Designing an antibody Fv against Protofrankia profilin

The target is profilin from Protofrankia: MGGIQAGRRLTPHPIGHNGGTWAASAGFPLREGEGLRIVRLFNDPSGVFTSSVTVDGTTYAGIKGDSQSIYGKKGSSGVILAKTAQTVLVGVYDEGQQPGTAALVVENLAECLREQAY

The starting Fv, numbered sequentially along each of VH and VL, is: VH: EVQLVQSGGDLVQPGGSLRLSCAVSGFTIRNIRMTWVRQAPGRGLEWVSLITATGRIYYADSVKGRFTISRDNSKNTLYLQMNSLRVEDTAVYYCARIYRDSLTWPYLDYWGQGTLVTVSS VL: DIQMTQSPSALSASVGDRVTITCQASQDILKALNWYQQKPGKAPKLLIYDATSLQTGVPSRFSGGGSGTDFTFTISSLQPEDIATYYCHQSLSFIQTFGQGTKVELK

Structure prediction before any mutation:
Amino acid sequence: MGGIQAGRRLTPHPIGHNGGTWAASAGFPLREGEGLRIVRLFNDPSGVFTSSVTVDGTTYAGIKGDSQSIYGKKGSSGVILAKTAQTVLVGVYDEGQQPGTAALVVENLAECLREQAY
Amino acid sequence: EVQLVQSGGDLVQPGGSLRLSCAVSGFTIRNIRMTWVRQAPGRGLEWVSLITATGRIYYADSVKGRFTISRDNSKNTLYLQMNSLRVEDTAVYYCARIYRDSLTWPYLDYWGQGTLVTVSS
Amino acid sequence: DIQMTQSPSALSASVGDRVTITCQASQDILKALNWYQQKPGKAPKLLIYDATSLQTGVPSRFSGGGSGTDFTFTISSLQPEDIATYYCHQSLSFIQTFGQGTKVELK
Repeated sequence: MGGIQAGRRLTPHPIGHNGGTWAASAGFPLREGEGLRIVRLFNDPSGVFTSSVTVDGTTYAGIKGDSQSIYGKKGSSGVILAKTAQTVLVGVYDEGQQPGTAALVVENLAECLREQAY
Repeated sequence: EVQLVQSGGDLVQPGGSLRLSCAVSGFTIRNIRMTWVRQAPGRGLEWVSLITATGRIYYADSVKGRFTISRDNSKNTLYLQMNSLRVEDTAVYYCARIYRDSLTWPYLDYWGQGTLVTVSS
Repeated sequence: DIQMTQSPSALSASVGDRVTITCQASQDILKALNWYQQKPGKAPKLLIYDATSLQTGVPSRFSGGGSGTDFTFTISSLQPEDIATYYCHQSLSFIQTFGQGTKVELK
């Protein structure tokens, strides 16, 4: 449980559509304005190619997006955003994690929330 | 009690079409992930298609462009429209429910009884 | 697509034997691995989900193990009614895949 640097696992963090952090995402520090900016990306998903995704001060270049999912990349690291009825799930992965597996973790949890209208 | 009752299997010639039905009772399919799985005679299970709660659809490469999964919420029925059928599509076709919650990964908990589709000259 | 390689393709065992089947994924699928039993002429039946969790009503002689890429399925003491074909199934991807199956027969 305690390894901070090695073996770090993807943990999707839900934020509300008002940009606020849900209690389940405690310890995932968003900086001022980041949450709302993340949510607003879904108002124009095609704009991800000319804009960026910023999480905890780290900026990721948009690489694809639609009304339900947005992806950003910075080298071997990246971010997956998945919108549900009440949340946007935010998953950040680094070079120690497979991007495809990370995407599927986020997308499967998002689909679970959508099935329950969250 | 949950039941998935299948129909629509038949003998058809190559190039033909069929529509398989999976009538569901015991739960509402409107917001549930559903799937088709097939099994050629003497062969293993092969996944065919699924439809998610939000209507996203995925197909196996072997059927893309030829098969269409859909559901009719008013009839609580899942469909598989199969066009341009080939001999290698000959199989027993199963419908199934994909279940999960936030603590589990998906699994196929309820299966239909299977329906045989035979494609031959 | 995520490839699932199941071993062996077939095995023969006596009543009371311990039977082990393995399943290997072509990439890390965490614990998104399920096991099904299929008897001739019947639909498959779920036995184990999440790699290790026993479905309701399934006898305790069945068990699953592993995570990541390497998984096992075990019957601790084979019974005559366990003669069937067993399939692993990955569900991490929306593009689902099954192992090729393991036919278990009486010796």

Nothing here was measured; every structure and every effect on binding is a prediction.

The first mutant is VH Ser102Glu, and its predicted binding is reduced. Ser102, in CDR-H3, only grazes the target's Cys112, and with glutamate there the complex cannot be modelled reliably. A new negative charge near an acidic stretch of profilin could be unwelcome, but so faint a contact does not establish the cause. The starting design remains the current lead.

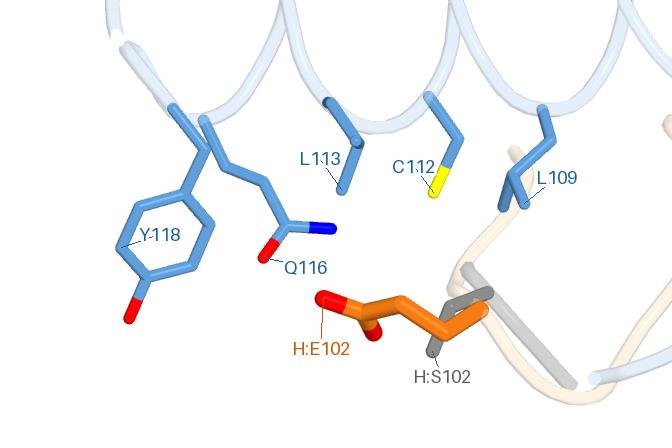
VH Ser102Glu, with the old side chain in gray, the new one in orange, and the target's Leu109, Cys112, Leu113, Gln116 and Tyr118 in blue. These views use one predicted model apiece and draw its polar contacts as dashes; the description keeps to bonds found in a majority of the models.

With VH Ala53Gly/Leu103Ile/Thr104Ser, predicted binding is improved. Ala53, in CDR-H2, rests against the target's Glu115 and makes a backbone hydrogen bond to its Glu111; glycine bonds through its backbone to Glu115 instead. The Fv shifts, and VH Thr54 gains a hydrogen bond to Glu111 and packing against both glutamates. In exchange, VH Arg33 stops leaning on Glu111, and VH Arg56 gives up its packing against the target's Gln68 and its salt bridge to Glu107. CDR-H3 positions 103 and 104 make no lasting contact before or after.

Removing a methyl group may let CDR-H2 settle closer to the target helix, though the effects of the three replacements cannot be separated. All three pass into the current lead.

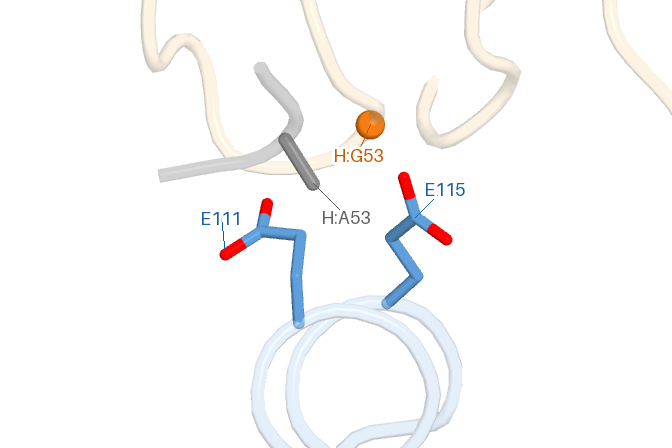
VH Ala53Gly beside the target's Glu111 and Glu115.

VH Gly53Glu greatly reduces predicted binding. Glycine holds its backbone against the target's Glu115, whereas the glutamate mutant finds no dependable placement on profilin. The longer side chain probably lacks room, and it would also bring a negative charge toward Glu111 and Glu115. Glycine stays.

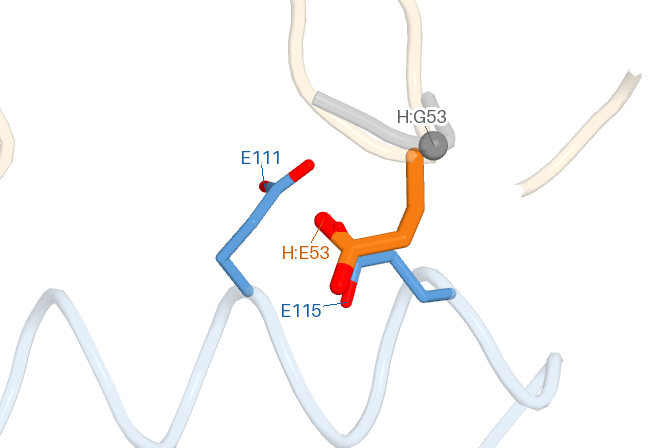
VH Gly53Glu, laid onto the earlier design's pose, with the target's Glu111 and Glu115.

For VH Trp105Val, predicted binding is essentially unchanged. This CDR-H3 tryptophan lies against the target's Val105 and Asn108, which the smaller valine no longer reaches consistently. The backbone hydrogen bond from VL Ser91 to Asn108 also disappears. These losses do not explain the neutral result, a reminder that a visible contact need not contribute much. The current lead keeps tryptophan.

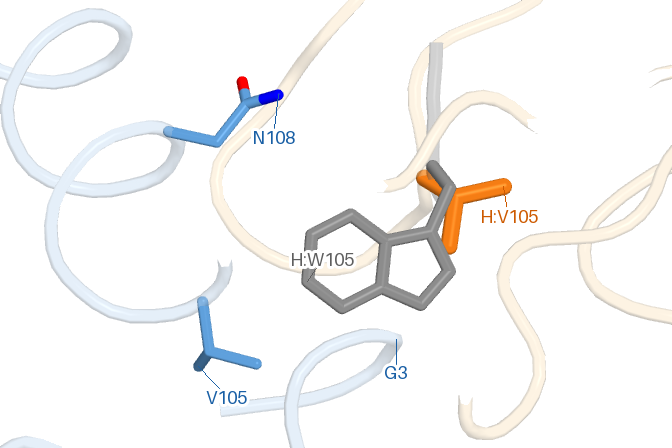
VH Trp105Val with the target's Gly3, Val105 and Asn108.

Combining VH Arg33Tyr/Arg56Leu with VL Ser91Asn sharply reduces predicted binding. In the current lead, Arg33 of CDR-H1 hydrogen-bonds to the target's Asn108 and forms a salt bridge with its Glu115. Arg56 lies against the target's Glu111, albeit near the like charge of Arg114, and Ser91 of CDR-L3 bonds to Asn108 through its backbone. No trustworthy complex emerges for the mutant. Removing two positive charges from an acidic surface is a plausible cause, but no single replacement can be blamed, and none is kept.

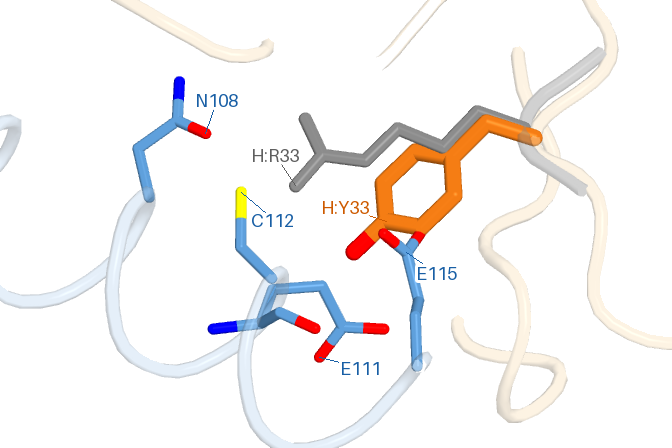
VH Arg33Tyr, laid onto the earlier design's pose, with the target's Asn108, Glu111, Cys112 and Glu115.

VL Leu30Asp improves predicted binding. The CDR-L1 leucine sits against the target's Thr101, while aspartate merely brushes Gly3. Elsewhere, VH Trp105 gains contact with the target's Leu109. The local contacts hardly account for the gain, although a charged side chain may suit this edge of the interface better than a hydrophobic one. Asp30 joins the current lead.

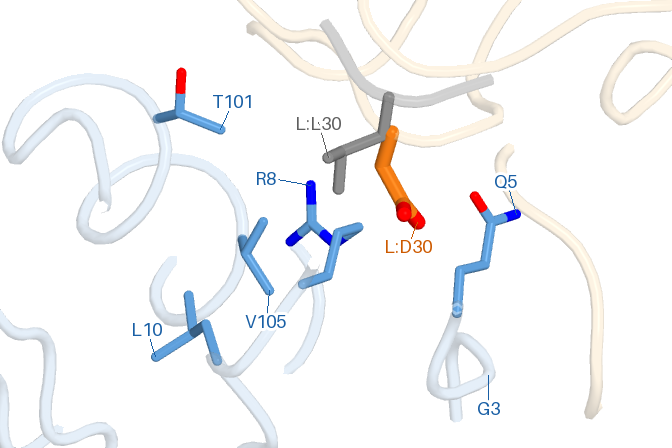
VL Leu30Asp among the target's Gly3, Gln5, Arg8, Leu10, Thr101 and Val105.

VH Ser102Glu, now made in this newer background, leaves predicted binding about the same. Here the serine just skims the target's Met1, and glutamate has no persistent partner; VH Arg56 loses a hydrogen bond to the target's Gln68. The contrast with the first mutant suggests that the cost of a replacement depends on how the surrounding loops sit. Serine is retained.

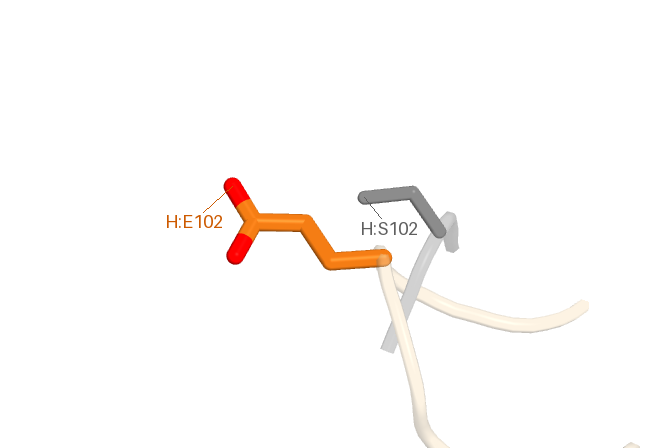
VH Ser102Glu, with no target residue close enough to be drawn.

With VL Phe94Thr, predicted binding is strongly reduced. The CDR-L3 phenylalanine spans the target's Glu107, Asn108 and Glu111, and with threonine the binding position becomes uncertain. Even polar side chains have carbon-rich stems that an aromatic ring can cover, and threonine is probably too small to do the same. Phe94 remains.

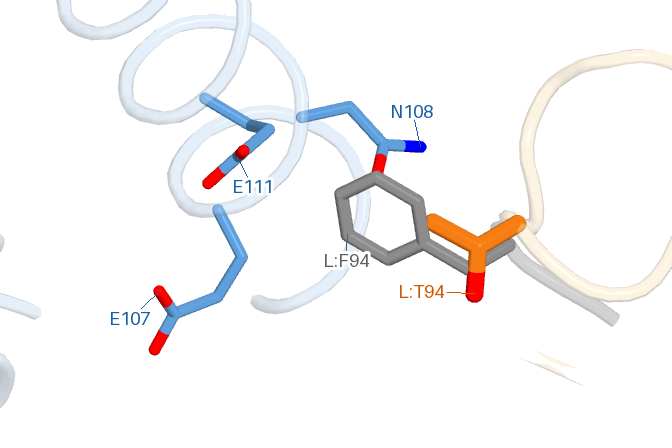
VL Phe94Thr facing the target's Glu107, Asn108 and Glu111.

VL Leu92Met reduces predicted binding by a wide margin. Leu92, in CDR-L3, nestles against the target's Leu104 and Val105 and makes a backbone hydrogen bond to Asn108. Methionine keeps that bond and the Leu104 contact but trades Val105 for Thr101. VH Arg56 also comes away from the target's Glu111, and VH Trp105 from its Leu109. Hydrophobicity alone seems insufficient here, with leucine's branched shape likely mattering too. Leucine stays.

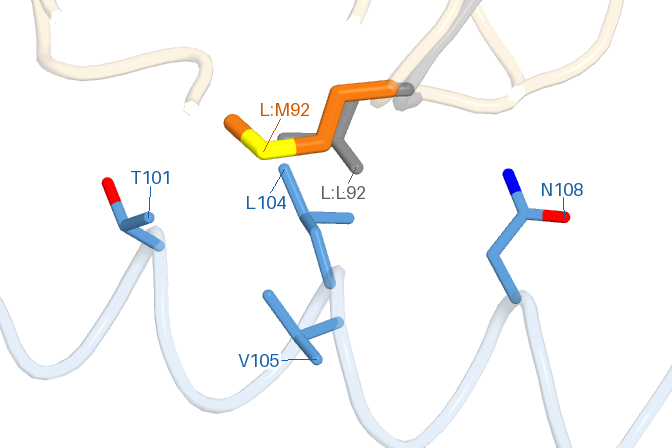
VL Leu92Met with the target's Thr101, Leu104, Val105 and Asn108.

For VH Gly53Asn, predicted binding is much reduced. The glycine's backbone bond to the target's Glu115 gives way to a complex that cannot be placed with any certainty. Asparagine is neutral, so charge cannot explain both this result and the glutamate one. Crowding fits both, as well as the earlier tolerance of little alanine. The current lead keeps Gly53.

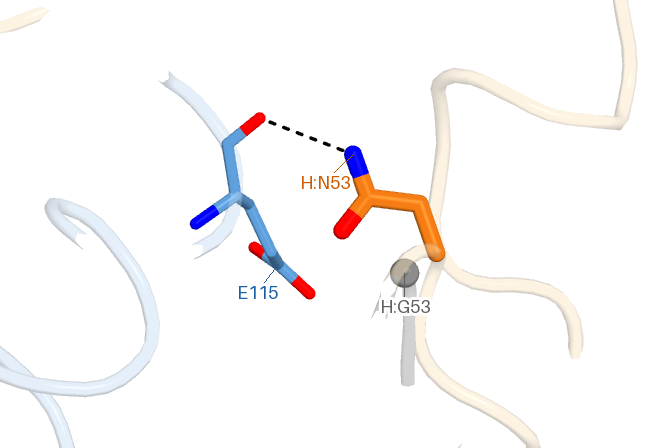
VH Gly53Asn next to the target's Glu115.

VL Leu92Ala brings a large reduction in predicted binding. Alanine still touches the target's Leu104 and keeps the backbone bond to Asn108, but loses Val105. The Fv moves, breaking the contacts of VH Arg56 with Glu111 and VH Trp105 with Leu109, along with a hydrogen bond from VL Gln27 to the target's Thr101. As with methionine, losing Val105 accompanies losses farther away, suggesting that leucine helps seat both chains. Alanine is not adopted.

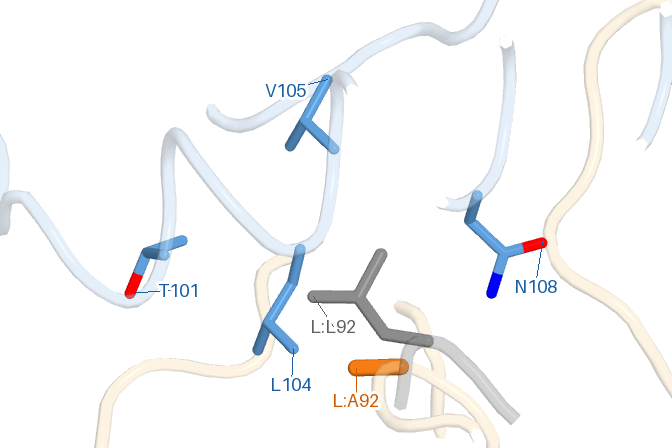
VL Leu92Ala with the target's Thr101, Leu104, Val105 and Asn108.

With VL Leu92Phe, predicted binding is heavily reduced. Where leucine fits against the target's Leu104 and Val105, the rigid ring yields no credible arrangement. Smaller, unbranched and bulkier side chains have each fared poorly, which points to a close match of shape. Leu92 is kept.

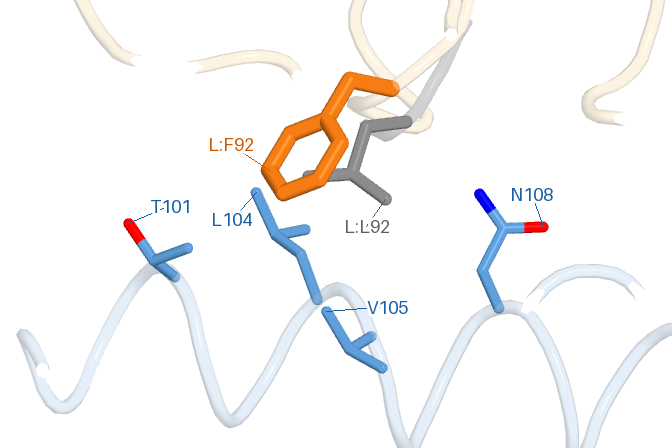
VL Leu92Phe with the target's Thr101, Leu104, Val105 and Asn108.

VH Asn31Lys leaves predicted binding effectively unchanged. Both residues at this CDR-H1 position make only glancing contact with the target's Glu115. Lysine forms no salt bridge, so simply putting an opposite charge nearby appears not to be enough. The current lead retains asparagine.

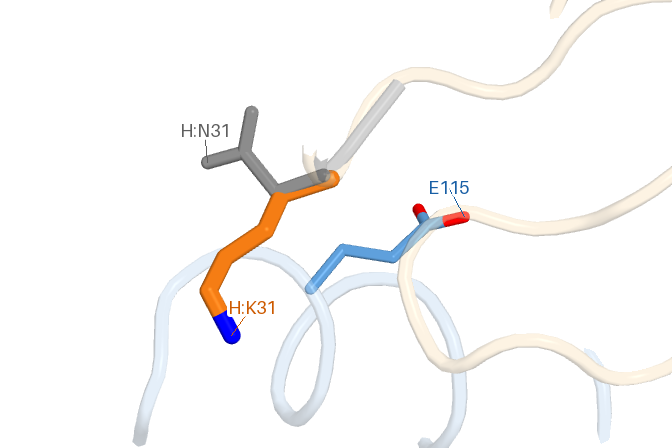
VH Asn31Lys near the target's Glu115.

For VH Arg33His, predicted binding is greatly reduced. Histidine loses arginine's hydrogen bond to the target's Asn108 and its salt bridge to Glu115, which it now scarcely reaches. VH Arg56 also loses its packing against Glu111. New contacts with Asn108, hydrogen bonds from VH Arg100 and packing from VH Pro106, do not compensate. Histidine is shorter and mostly uncharged at neutral pH, so the position probably needs arginine's reach and charge. That also fits the earlier mutant containing Tyr33, and Arg33 stays.

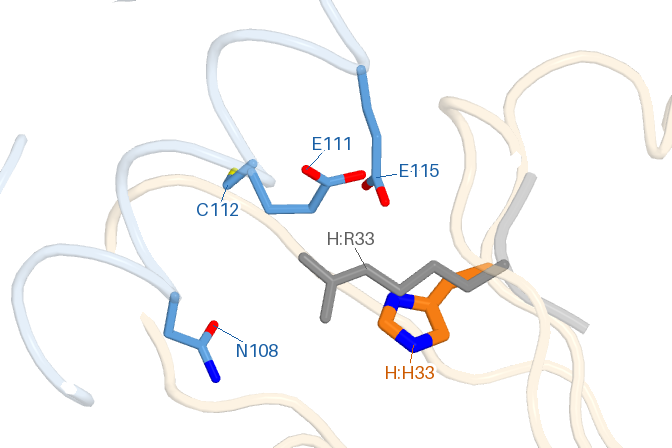
VH Arg33His with the target's Asn108, Glu111, Cys112 and Glu115.

VH Trp105Phe together with VL Asp30Ile/Ser93Phe reduces predicted binding steeply. Beforehand, Trp105 covers the target's Val105, Asn108 and Leu109, Asp30 lightly meets Gly3, and Ser93 of CDR-L3 rests against Leu104. Afterward, there is no reliable model of the complex. A ring at position 93 might crowd the helix, or isoleucine might undo the benefit of aspartate, but this mutant cannot distinguish the causes. None of the three is carried forward.

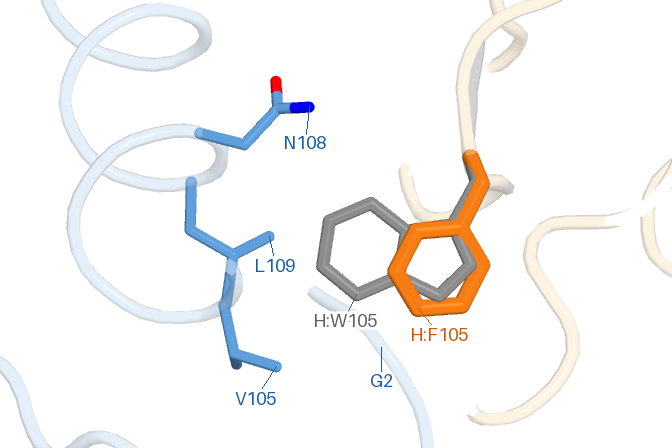
VH Trp105Phe, laid onto the earlier design's pose, with the target's Gly2, Val105, Asn108 and Leu109.

With VH Arg100Tyr, predicted binding is improved. The CDR-H3 arginine lies against the target's Cys112 without forming a salt bridge. Tyrosine preserves that packing and adds a hydrogen bond to Glu115. A ring tipped with a hydroxyl seems well suited to a cysteine beside a carboxylate, and the replacement enters the current lead.

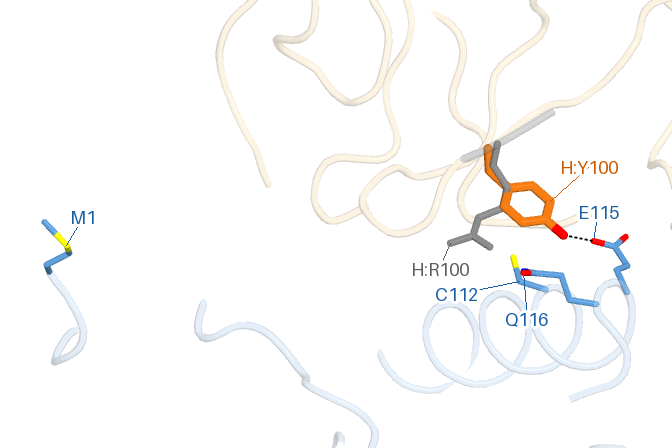
VH Arg100Tyr with the target's Met1, Cys112, Glu115 and Gln116.

The best design overall carries VH Ala53Gly/Arg100Tyr/Leu103Ile/Thr104Ser and VL Leu30Asp. Its predicted binding is much improved over the start, and its interface is modelled with confidence. Its sequence is: VH: EVQLVQSGGDLVQPGGSLRLSCAVSGFTIRNIRMTWVRQAPGRGLEWVSLITGTGRIYYADSVKGRFTISRDNSKNTLYLQMNSLRVEDTAVYYCARIYYDSISWPYLDYWGQGTLVTVSS VL: DIQMTQSPSALSASVGDRVTITCQASQDIDKALNWYQQKPGKAPKLLIYDATSLQTGVPSRFSGGGSGTDFTFTISSLQPEDIATYYCHQSLSFIQTFGQGTKVELK

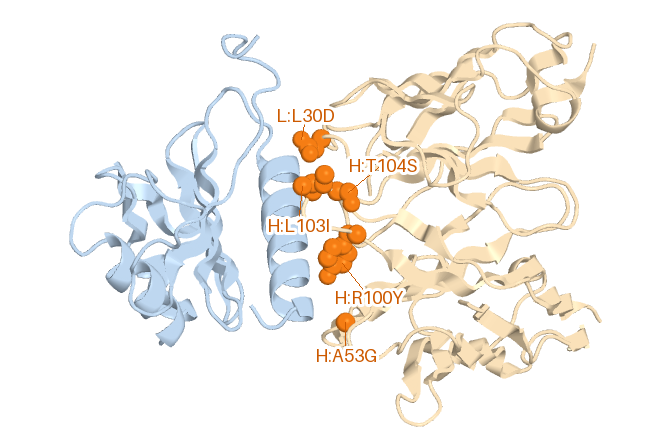
The whole final complex, with the target in pale blue, the Fv in pale orange, and side chains that differ from the start as orange spheres.

The predictions favor a binder that follows profilin's helical surface from Thr101 to Glu115. At the acidic end, they favor arginine at VH 33 to link Asn108 and Glu115, tyrosine at VH 100 to meet Cys112 and Glu115, and glycine at VH 53, whose backbone bonds to Glu115. VH Thr52, Thr54 and Arg56 supply polar partners for Glu111, though none was tested alone.

Farther along, the predictions favor phenylalanine at VL 94 over Glu107, Asn108 and Glu111, and leucine at VL 92 against Leu104 and Val105. At the edge, they prefer aspartate to leucine at VL 30, where the final model shows a salt bridge to the target's Arg9. VH 31 and VH 105 look more forgiving, and glutamate at VH 102 offers no predicted gain. The changes they most clearly discourage are bulk at VH 53, loss of arginine at VH 33, a small side chain at VL 94, and reshaping the leucine at VL 92.